The target is a sulfocyanin-like C-terminal domain-containing protein from an Actinomycetes bacterium, and the sequence used may be just one domain of it. The site has two main parts: a largely hydrophobic N-terminal helix, and a group of loops that mix nonpolar side chains with hydrogen-bonding groups. All structures and binding outcomes here are model predictions, and none comes from an experiment.

Target sequence: MKNFRLIGVLLLTASFALASCGADPTNFGTLPADTVSNKVTGNVHEWGIDLSAQKATAGEVTFAIANFGSIAHEFIVVKTDYEVGQIPLGANNRFDEEGEGVEAIDEIKEFPINTSEVLTVNLEAGNYQLLCNIAGHYANGMHAAFIVE

Starting design, a helical minibinder of 94 residues: NEKEFMAAFLNLMISFFELLIKNSDDPEEKKALKVMLAALKKALKEGSMDAVEHSEEVEEYYKENPNPDEFIQMMQAVISLYSILRPLFLALAQ

Folding the sequences together gives this model.
Amino acid sequence: MKNFRLIGVLLLTASFALASCGADPTNFGTLPADTVSNKVTGNVHEWGIDLSAQKATAGEVTFAIANFGSIAHEFIVVKTDYEVGQIPLGANNRFDEEGEGVEAIDEIKEFPINTSEVLTVNLEAGNYQLLCNIAGHYANGMHAAFIVE
Amino acid sequence: NEKEFMAAFLNLMISFFELLIKNSDDPEEKKALKVMLAALKKALKEGSMDAVEHSEEVEEYYKENPNPDEFIQMMQAVISLYSILRPLFLALAQ
């Protein structure tokens, strides 16, 4: 389909040009590497997830997540050794929650903009990703690495 | 005023996709563009941008199309444009 790539490029180009006008939703800032906390705050937005900490210690972890975006999102805790953004995706551009190399621990189901939700989970030491699994969202950037020590 | 902006954005996208459909000479491209158009119209009717991704027409397209990646990219581009414009509009409406 010849014109789909052109349409996508034109719309994405317009988005980047307008974002450069000083309304950058990504100015939430990156946190210092190796921030450790078992009480994590953060947000979801198009197209990313920001967190107050990138590591926790094994045990109970609380995620308090706001939707700062313009559409609804999920927030899923996945135990996996895949590199961030590299979980294999199926034909519908979603990962298989029962697939090899992933363990879906728990989630905040799809929640509206301008709301916040809290997820409390007990996490073993290991590598995790926090992500949205709505079709196309993970591939477009809705992932964050998280390490439990 | 947020709903008025969303309706204006959706009407603009509907007009844009109607033009793309009119000018397409590829039946498979036309089919995919019509799916996107139907999703935009549903979002306008429901007053919710979330309906773009969750329409029955989009779900059926994913079942019937073994490689929907270009369609998904097109949809993500529309949503990206909305997500950039929405906060700009809200800031200007102050």

Every substitution is in the binder. Each mutant is built on, and compared with, the best design so far, called the reference.

## Mutant 1: D50S

D50S outperforms the starting design in silico and becomes the reference. Asp50, in binder helix 3, hydrogen-bonds to the backbone of target Ala72 but lies near target Glu110, another negative charge. Serine keeps the hydrogen bond without the charge, so the gain probably comes from relieving repulsion.

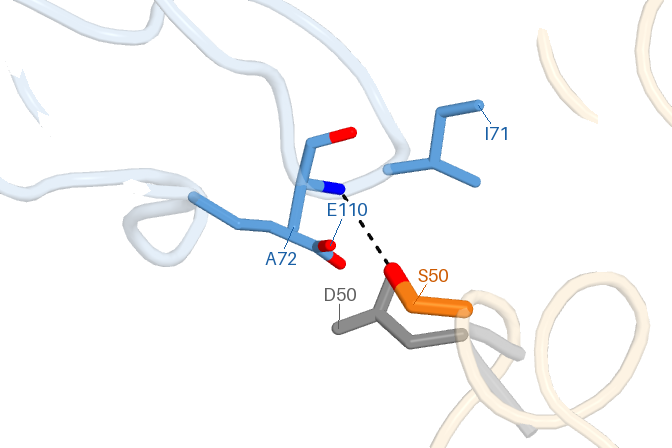
D50S, with the old side chain in gray, the new one in orange, and target Ile71, Ala72 and Glu110 in blue. These views use one predicted model apiece and draw its polar contacts as dashes; the text counts only contacts that most of the models share.

## Mutant 2: S50K

S50K ranks far lower than the reference. A positive charge might seem a natural partner for target Glu110, but the lysine only grazes it, and the hydrogen bond to the target's Ala72 backbone disappears. A short hydrogen-bonding side chain appears to matter more here than an opposite charge.

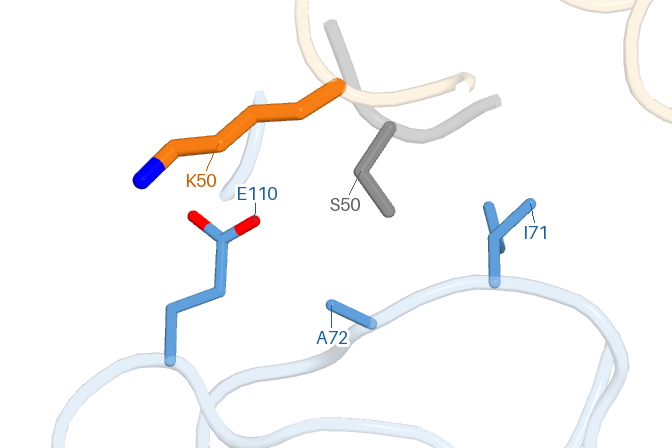
S50K beside target Ile71, Ala72 and Glu110.

## Mutant 3: R86A

R86A is predicted to be strongly deleterious. Arg86, in binder helix 5, rests against target Ser70, whereas alanine makes no lasting contact. The long arginine side chain is probably needed to reach this loop.

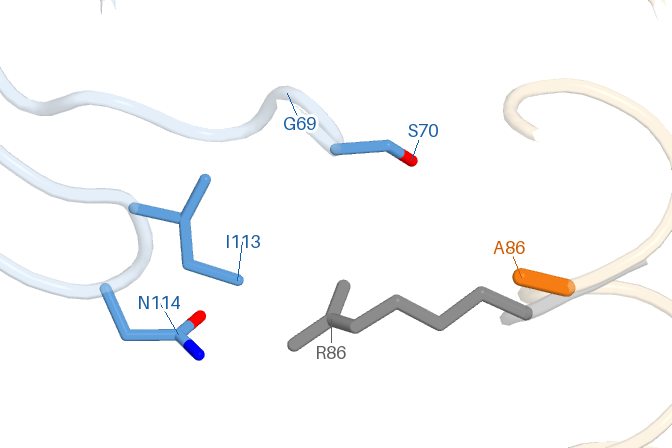
R86A with target Gly69, Ser70, Ile113 and Asn114.

## Mutant 4: M74F and Q76F

Together, M74F and Q76F are expected to hurt. In helix 5, Met74 touches target Phe4 and Ile7, while Phe74 meets Ile7, Gly8 and Leu11. Binder Phe76 keeps glutamine's contact with target Trp47 and adds Leu12 and Asn140, but loses the hydrogen bond to the target's Ala135 backbone. The new packing apparently fails to offset the losses, though neither substitution can be blamed alone.

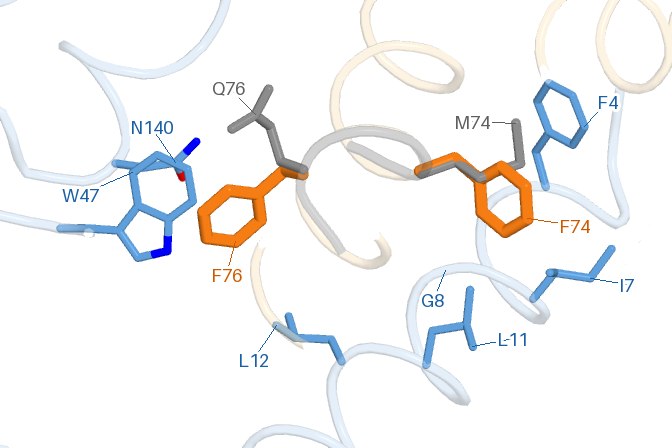
M74F and Q76F among target Phe4, Ile7, Leu11, Leu12, Trp47 and Asn140.

## Mutant 5: R86N

With R86N, the design is much less likely to bind, by the model. Asparagine is polar but far shorter than arginine, and it hardly reaches target Ser70, against which Arg86 packs. As with alanine, lost reach is a plausible cause, although both replacements also remove a positive charge.

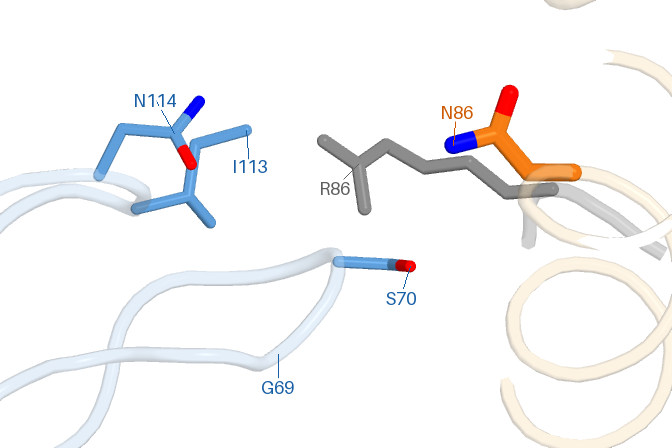
R86N near target Gly69, Ser70, Ile113 and Asn114.

## Mutant 6: Y62W

Y62W underperforms in silico by a wide margin. Tyr62, in helix 4, only brushes target Asn92 and Ala135, and tryptophan packs against both. Elsewhere, however, binder Glu28 loses target Met1, and binder Pro68 loses target Ala91. The larger ring may disturb how the binder sits, but the local contacts do not explain so large a drop.

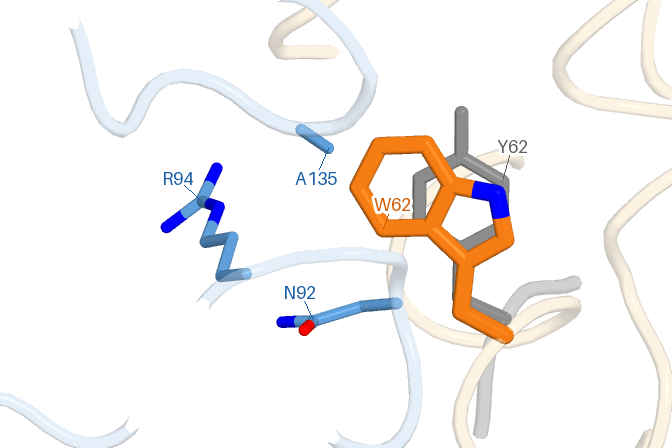
Y62W with target Asn92, Arg94 and Ala135.

## Mutant 7: E70H and R86A

The combination of E70H and R86A ranks far lower. Glu70, in helix 5, lies against target Phe4 and forms a salt bridge with target Arg5. Histidine gives up both for a faint touch on target Asn3, and binder Ala86 again loses target Ser70. Since R86A alone is strongly deleterious in the model, the cost of E70H cannot be separated out.

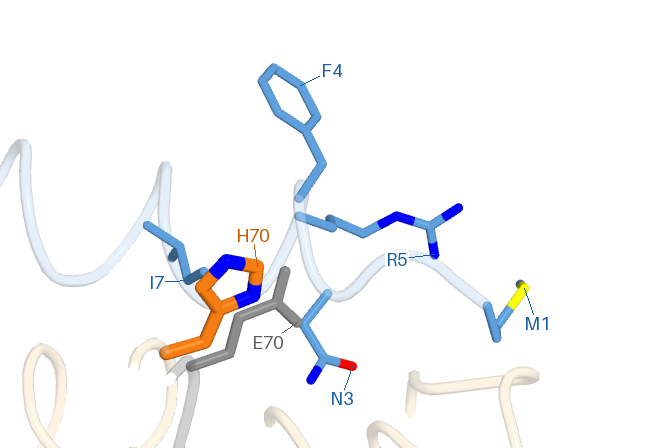
E70H beside target Asn3, Phe4 and Arg5.

## Mutant 8: M74Y

M74Y is predicted to be deleterious. Tyrosine retains methionine's contact with target Ile7 but not with Phe4, and binder Leu33 also parts from that phenylalanine. Binder Gln76 gains a hydrogen bond to target Asn140, apparently too little to compensate. Flexible methionine probably fits this face of the target helix better than a rigid ring.

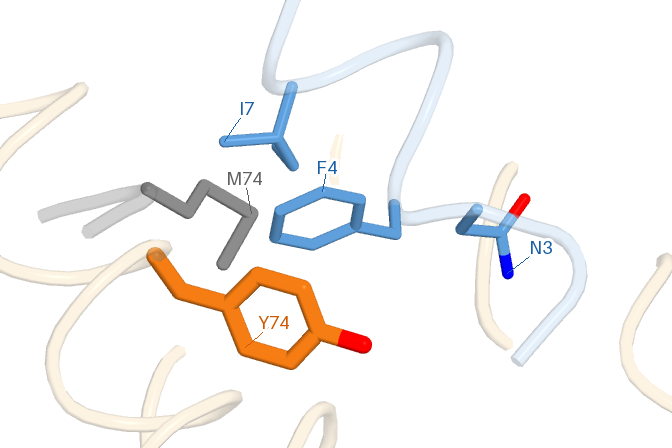
M74Y with target Asn3, Phe4 and Ile7.

## Mutant 9: P87S

P87S is expected to help, and it joins D50S in the reference. Position 87, in helix 5, is peripheral: proline skims target Ser70, and serine skims target Pro25. One turn away, binder Ser83 gains a hydrogen bond to target Ser70 while ceasing to pack against target Glu46. Proline interrupts a helix's backbone hydrogen bonds, so removing it may let this stretch settle against the loop.

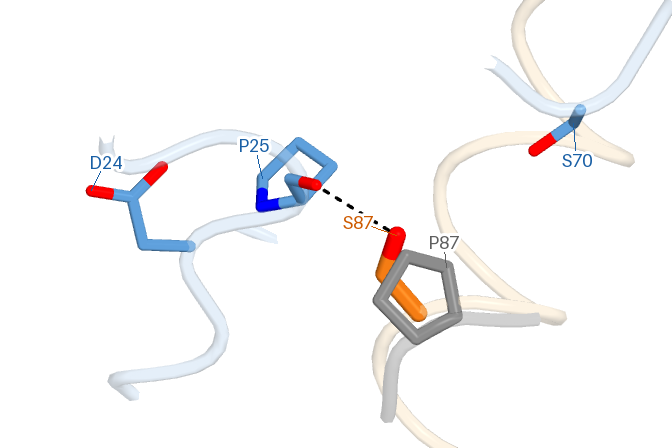
P87S near target Asp24, Pro25 and Ser70.

## Mutant 10: E28W and L88K

E28W with L88K is predicted to be neutral, and neither is kept. Glu28, in helix 2, has only a glancing contact with target Met1, and tryptophan finds no stable partner. In helix 5, Leu88 touches target Ala23, whereas lysine lies against target Leu18 and hydrogen-bonds to its backbone. These positions may be tolerant, or the effects may cancel.

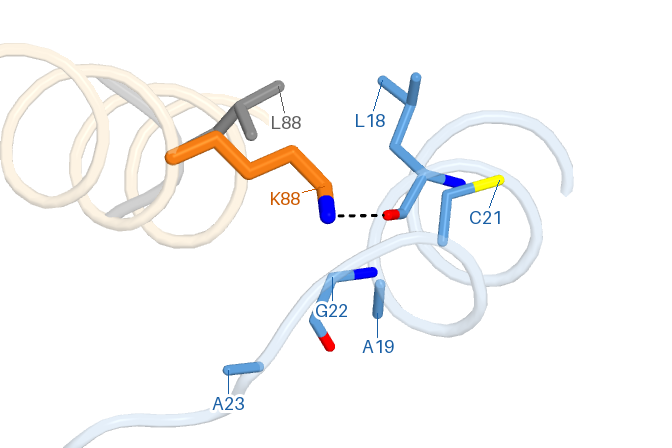
L88K with target Leu18, Ala19 and Ala23.

## Mutant 11: I84V

I84V ranks about level with the reference, so Ile84 stays. Both side chains reach from helix 5 to target Ser15 and Leu18, with valine touching target Ala19 in place of Pro25. Both are branched and hydrophobic, which seems sufficient for this patch.

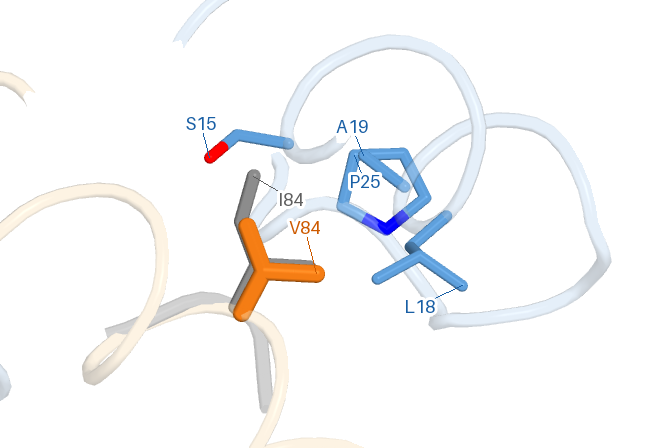
I84V among target Ser15, Leu18, Ala19 and Pro25.

## Mutant 12: F71I and M74Y

The mutant carrying F71I and M74Y underperforms in silico. Phe71 and Met74, in helix 5, both contact target Phe4. Afterwards, Ile71 has no consistent partner and Tyr74 lies against target Leu6 and Ile7. The binder shifts, and its Ala32 and Leu33 lose Phe4 too, suggesting that a hydrophobic cluster has come apart. M74Y alone ranks below an earlier reference, so the contribution of F71I is uncertain.

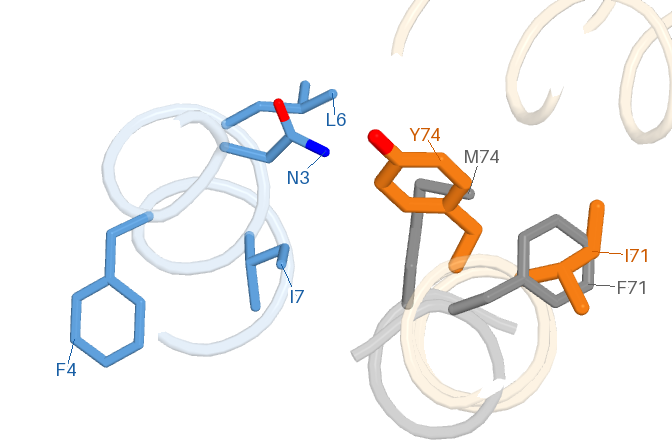
F71I and M74Y with target Asn3, Phe4, Leu6 and Ile7.

## Mutant 13: A32I and L88A

A32I plus L88A leaves the ranking essentially unchanged and is not carried forward. Ala32, in helix 2, touches target Phe4, but the larger isoleucine does not. Shortening binder Leu88 removes its contact with target Ala23. Binder Glu70 and Met74 also lose Phe4, so not every contact with that ring appears essential.

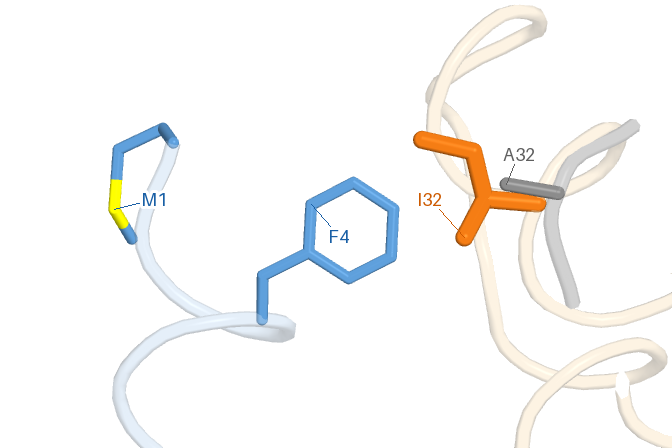
A32I beside target Met1 and Phe4.

## Mutant 14: E53L and E70Y

By the model, E53L with E70Y makes binding far less likely. In the reference, Glu53 of helix 3 hydrogen-bonds to and packs against target His137, while Glu70 lies against target Phe4 and Arg5. The mutant cannot be placed reliably on the target, so its contacts are unknown. Losing two carboxylates near histidine and arginine is a plausible cause, but their shares are unresolved.

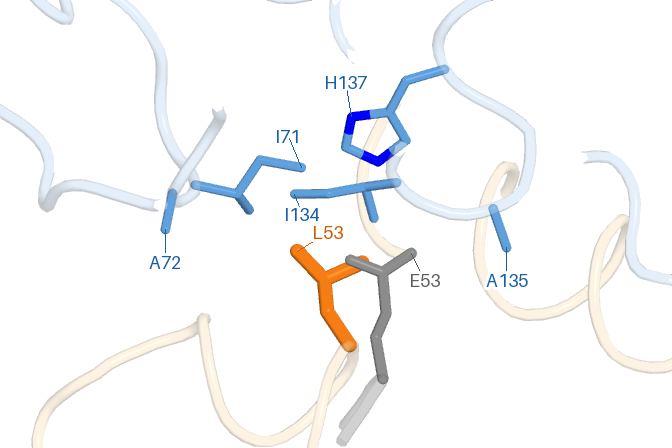
E53L with target Ile71, Ala72, Ile134, Ala135 and His137.

## Mutant 15: A77S

A77S is expected to make little difference, and the reference stands. Ala77, in helix 5, nestles against target Gly8, Leu11 and Leu12. Serine holds none of these steadily, and binder Gln76 loses its hydrogen bond to the target's Ala135 backbone. The contacts do not explain why these losses are tolerated.

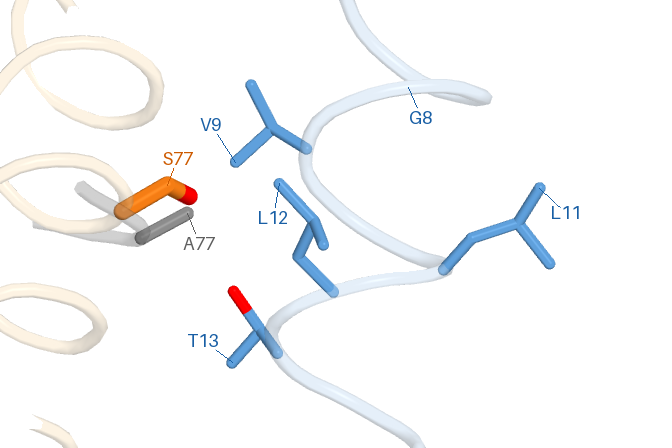
A77S near target Gly8, Leu11 and Leu12.

## Mutant 16: Q76M and A77S

Q76M together with A77S is predicted to be beneficial, and both enter the reference. Binder Gln76 touches target Trp47 and hydrogen-bonds to the Ala135 backbone. Methionine gives up that bond but packs among target Trp47, Gly136, His137 and Asn140, while binder Ser77 touches target Leu11. Because A77S alone is neutral, Q76M probably supplies the gain, its flexible nonpolar chain fitting the space beside the tryptophan.

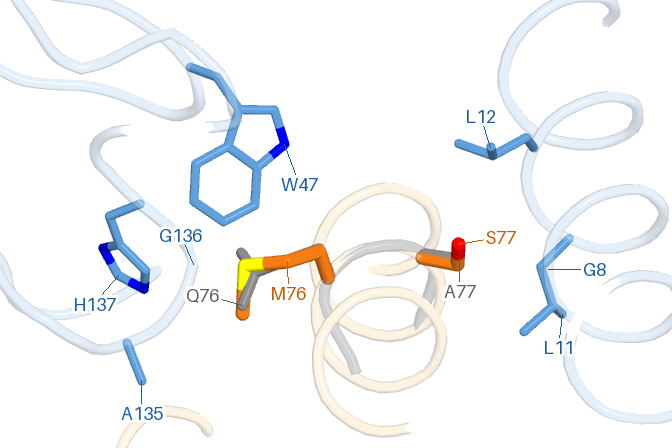
Q76M and A77S with target Leu11, Trp47, Ala135, Gly136 and His137.

## Mutant 17: S77A

S77A performs about as well as the reference in silico, so Ser77 remains. Alanine keeps serine's contact with target Leu11 and adds Gly8. This reversion leaves Q76M in place, supporting methionine as the source of the previous gain and suggesting that either small residue suits position 77.

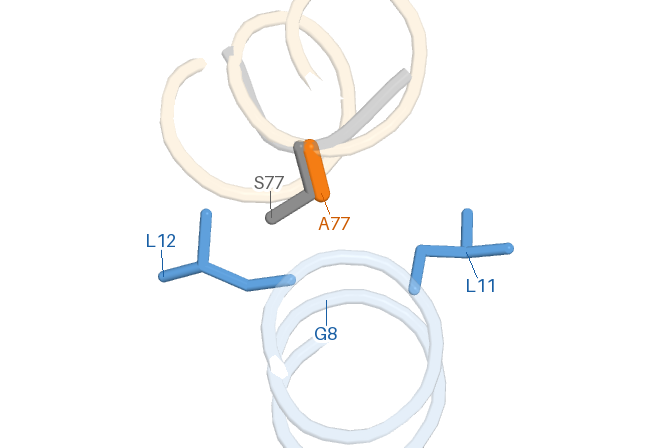
S77A beside target Gly8, Leu11 and Leu12.

## Mutant 18: S83L

S83L is expected to hurt greatly. Ser83, in helix 5, hydrogen-bonds to target Glu46 and Ser70. Leucine touches both but can bond to neither, and binder Arg86 loses its hydrogen bond to the backbone of target Gly69. Covering polar groups with a bulky nonpolar side chain probably leaves them without partners.

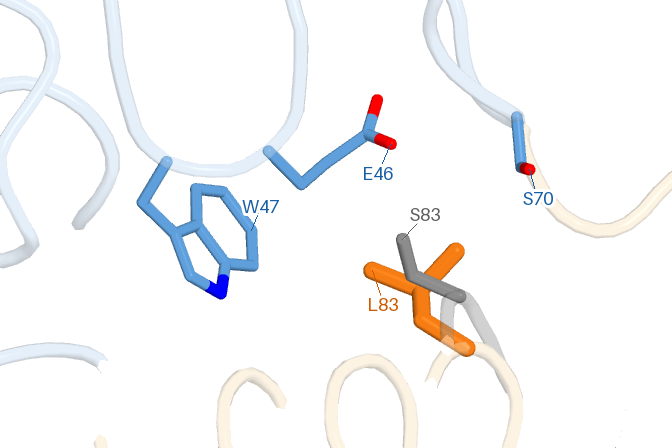
S83L with target Glu46, Trp47 and Ser70.

## The final design

The best design overall is mutant 16, which carries D50S, Q76M, A77S and P87S. It ranks far higher than the starting design, and its interface is predicted with confidence.

Final sequence: NEKEFMAAFLNLMISFFELLIKNSDDPEEKKALKVMLAALKKALKEGSMSAVEHSEEVEEYYKENPNPDEFIQMMMSVISLYSILRSLFLALAQ

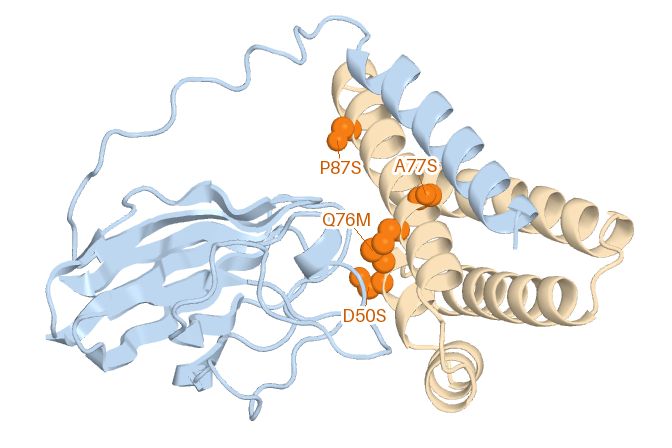
The final complex, with the target in pale blue, the binder in pale orange, and side chains that differ from the start as orange spheres.

## What this target wants from a binder

The predictions favor a binder whose helix 5 carries most of the interface, matching nonpolar patches with adaptable nonpolar side chains. Methionine is preferred at binder position 74, against target Phe4 and Ile7, and at 76, beside target Trp47. Binder position 77 accepts alanine or serine, and 84 accepts isoleucine or valine.

At the target's polar loops, the model favors hydrogen-bonding side chains of suitable length. Binder Ser50 meets the backbone of target Ala72, binder Ser83 bridges target Glu46 and Ser70, and binder Arg86 reaches target Gly69 and Ser70. Binder Glu53 and Glu70, facing target His137 and Arg5, look worth keeping, although both are changed only in double mutants.

On the binder, the predictions argue against aspartate or lysine at 50, tryptophan at 62, aromatic rings at 74, leucine at 83, short side chains at 86 and proline at 87. Added bulk tends to rank lower when it displaces existing interactions, even if it makes new contacts of its own.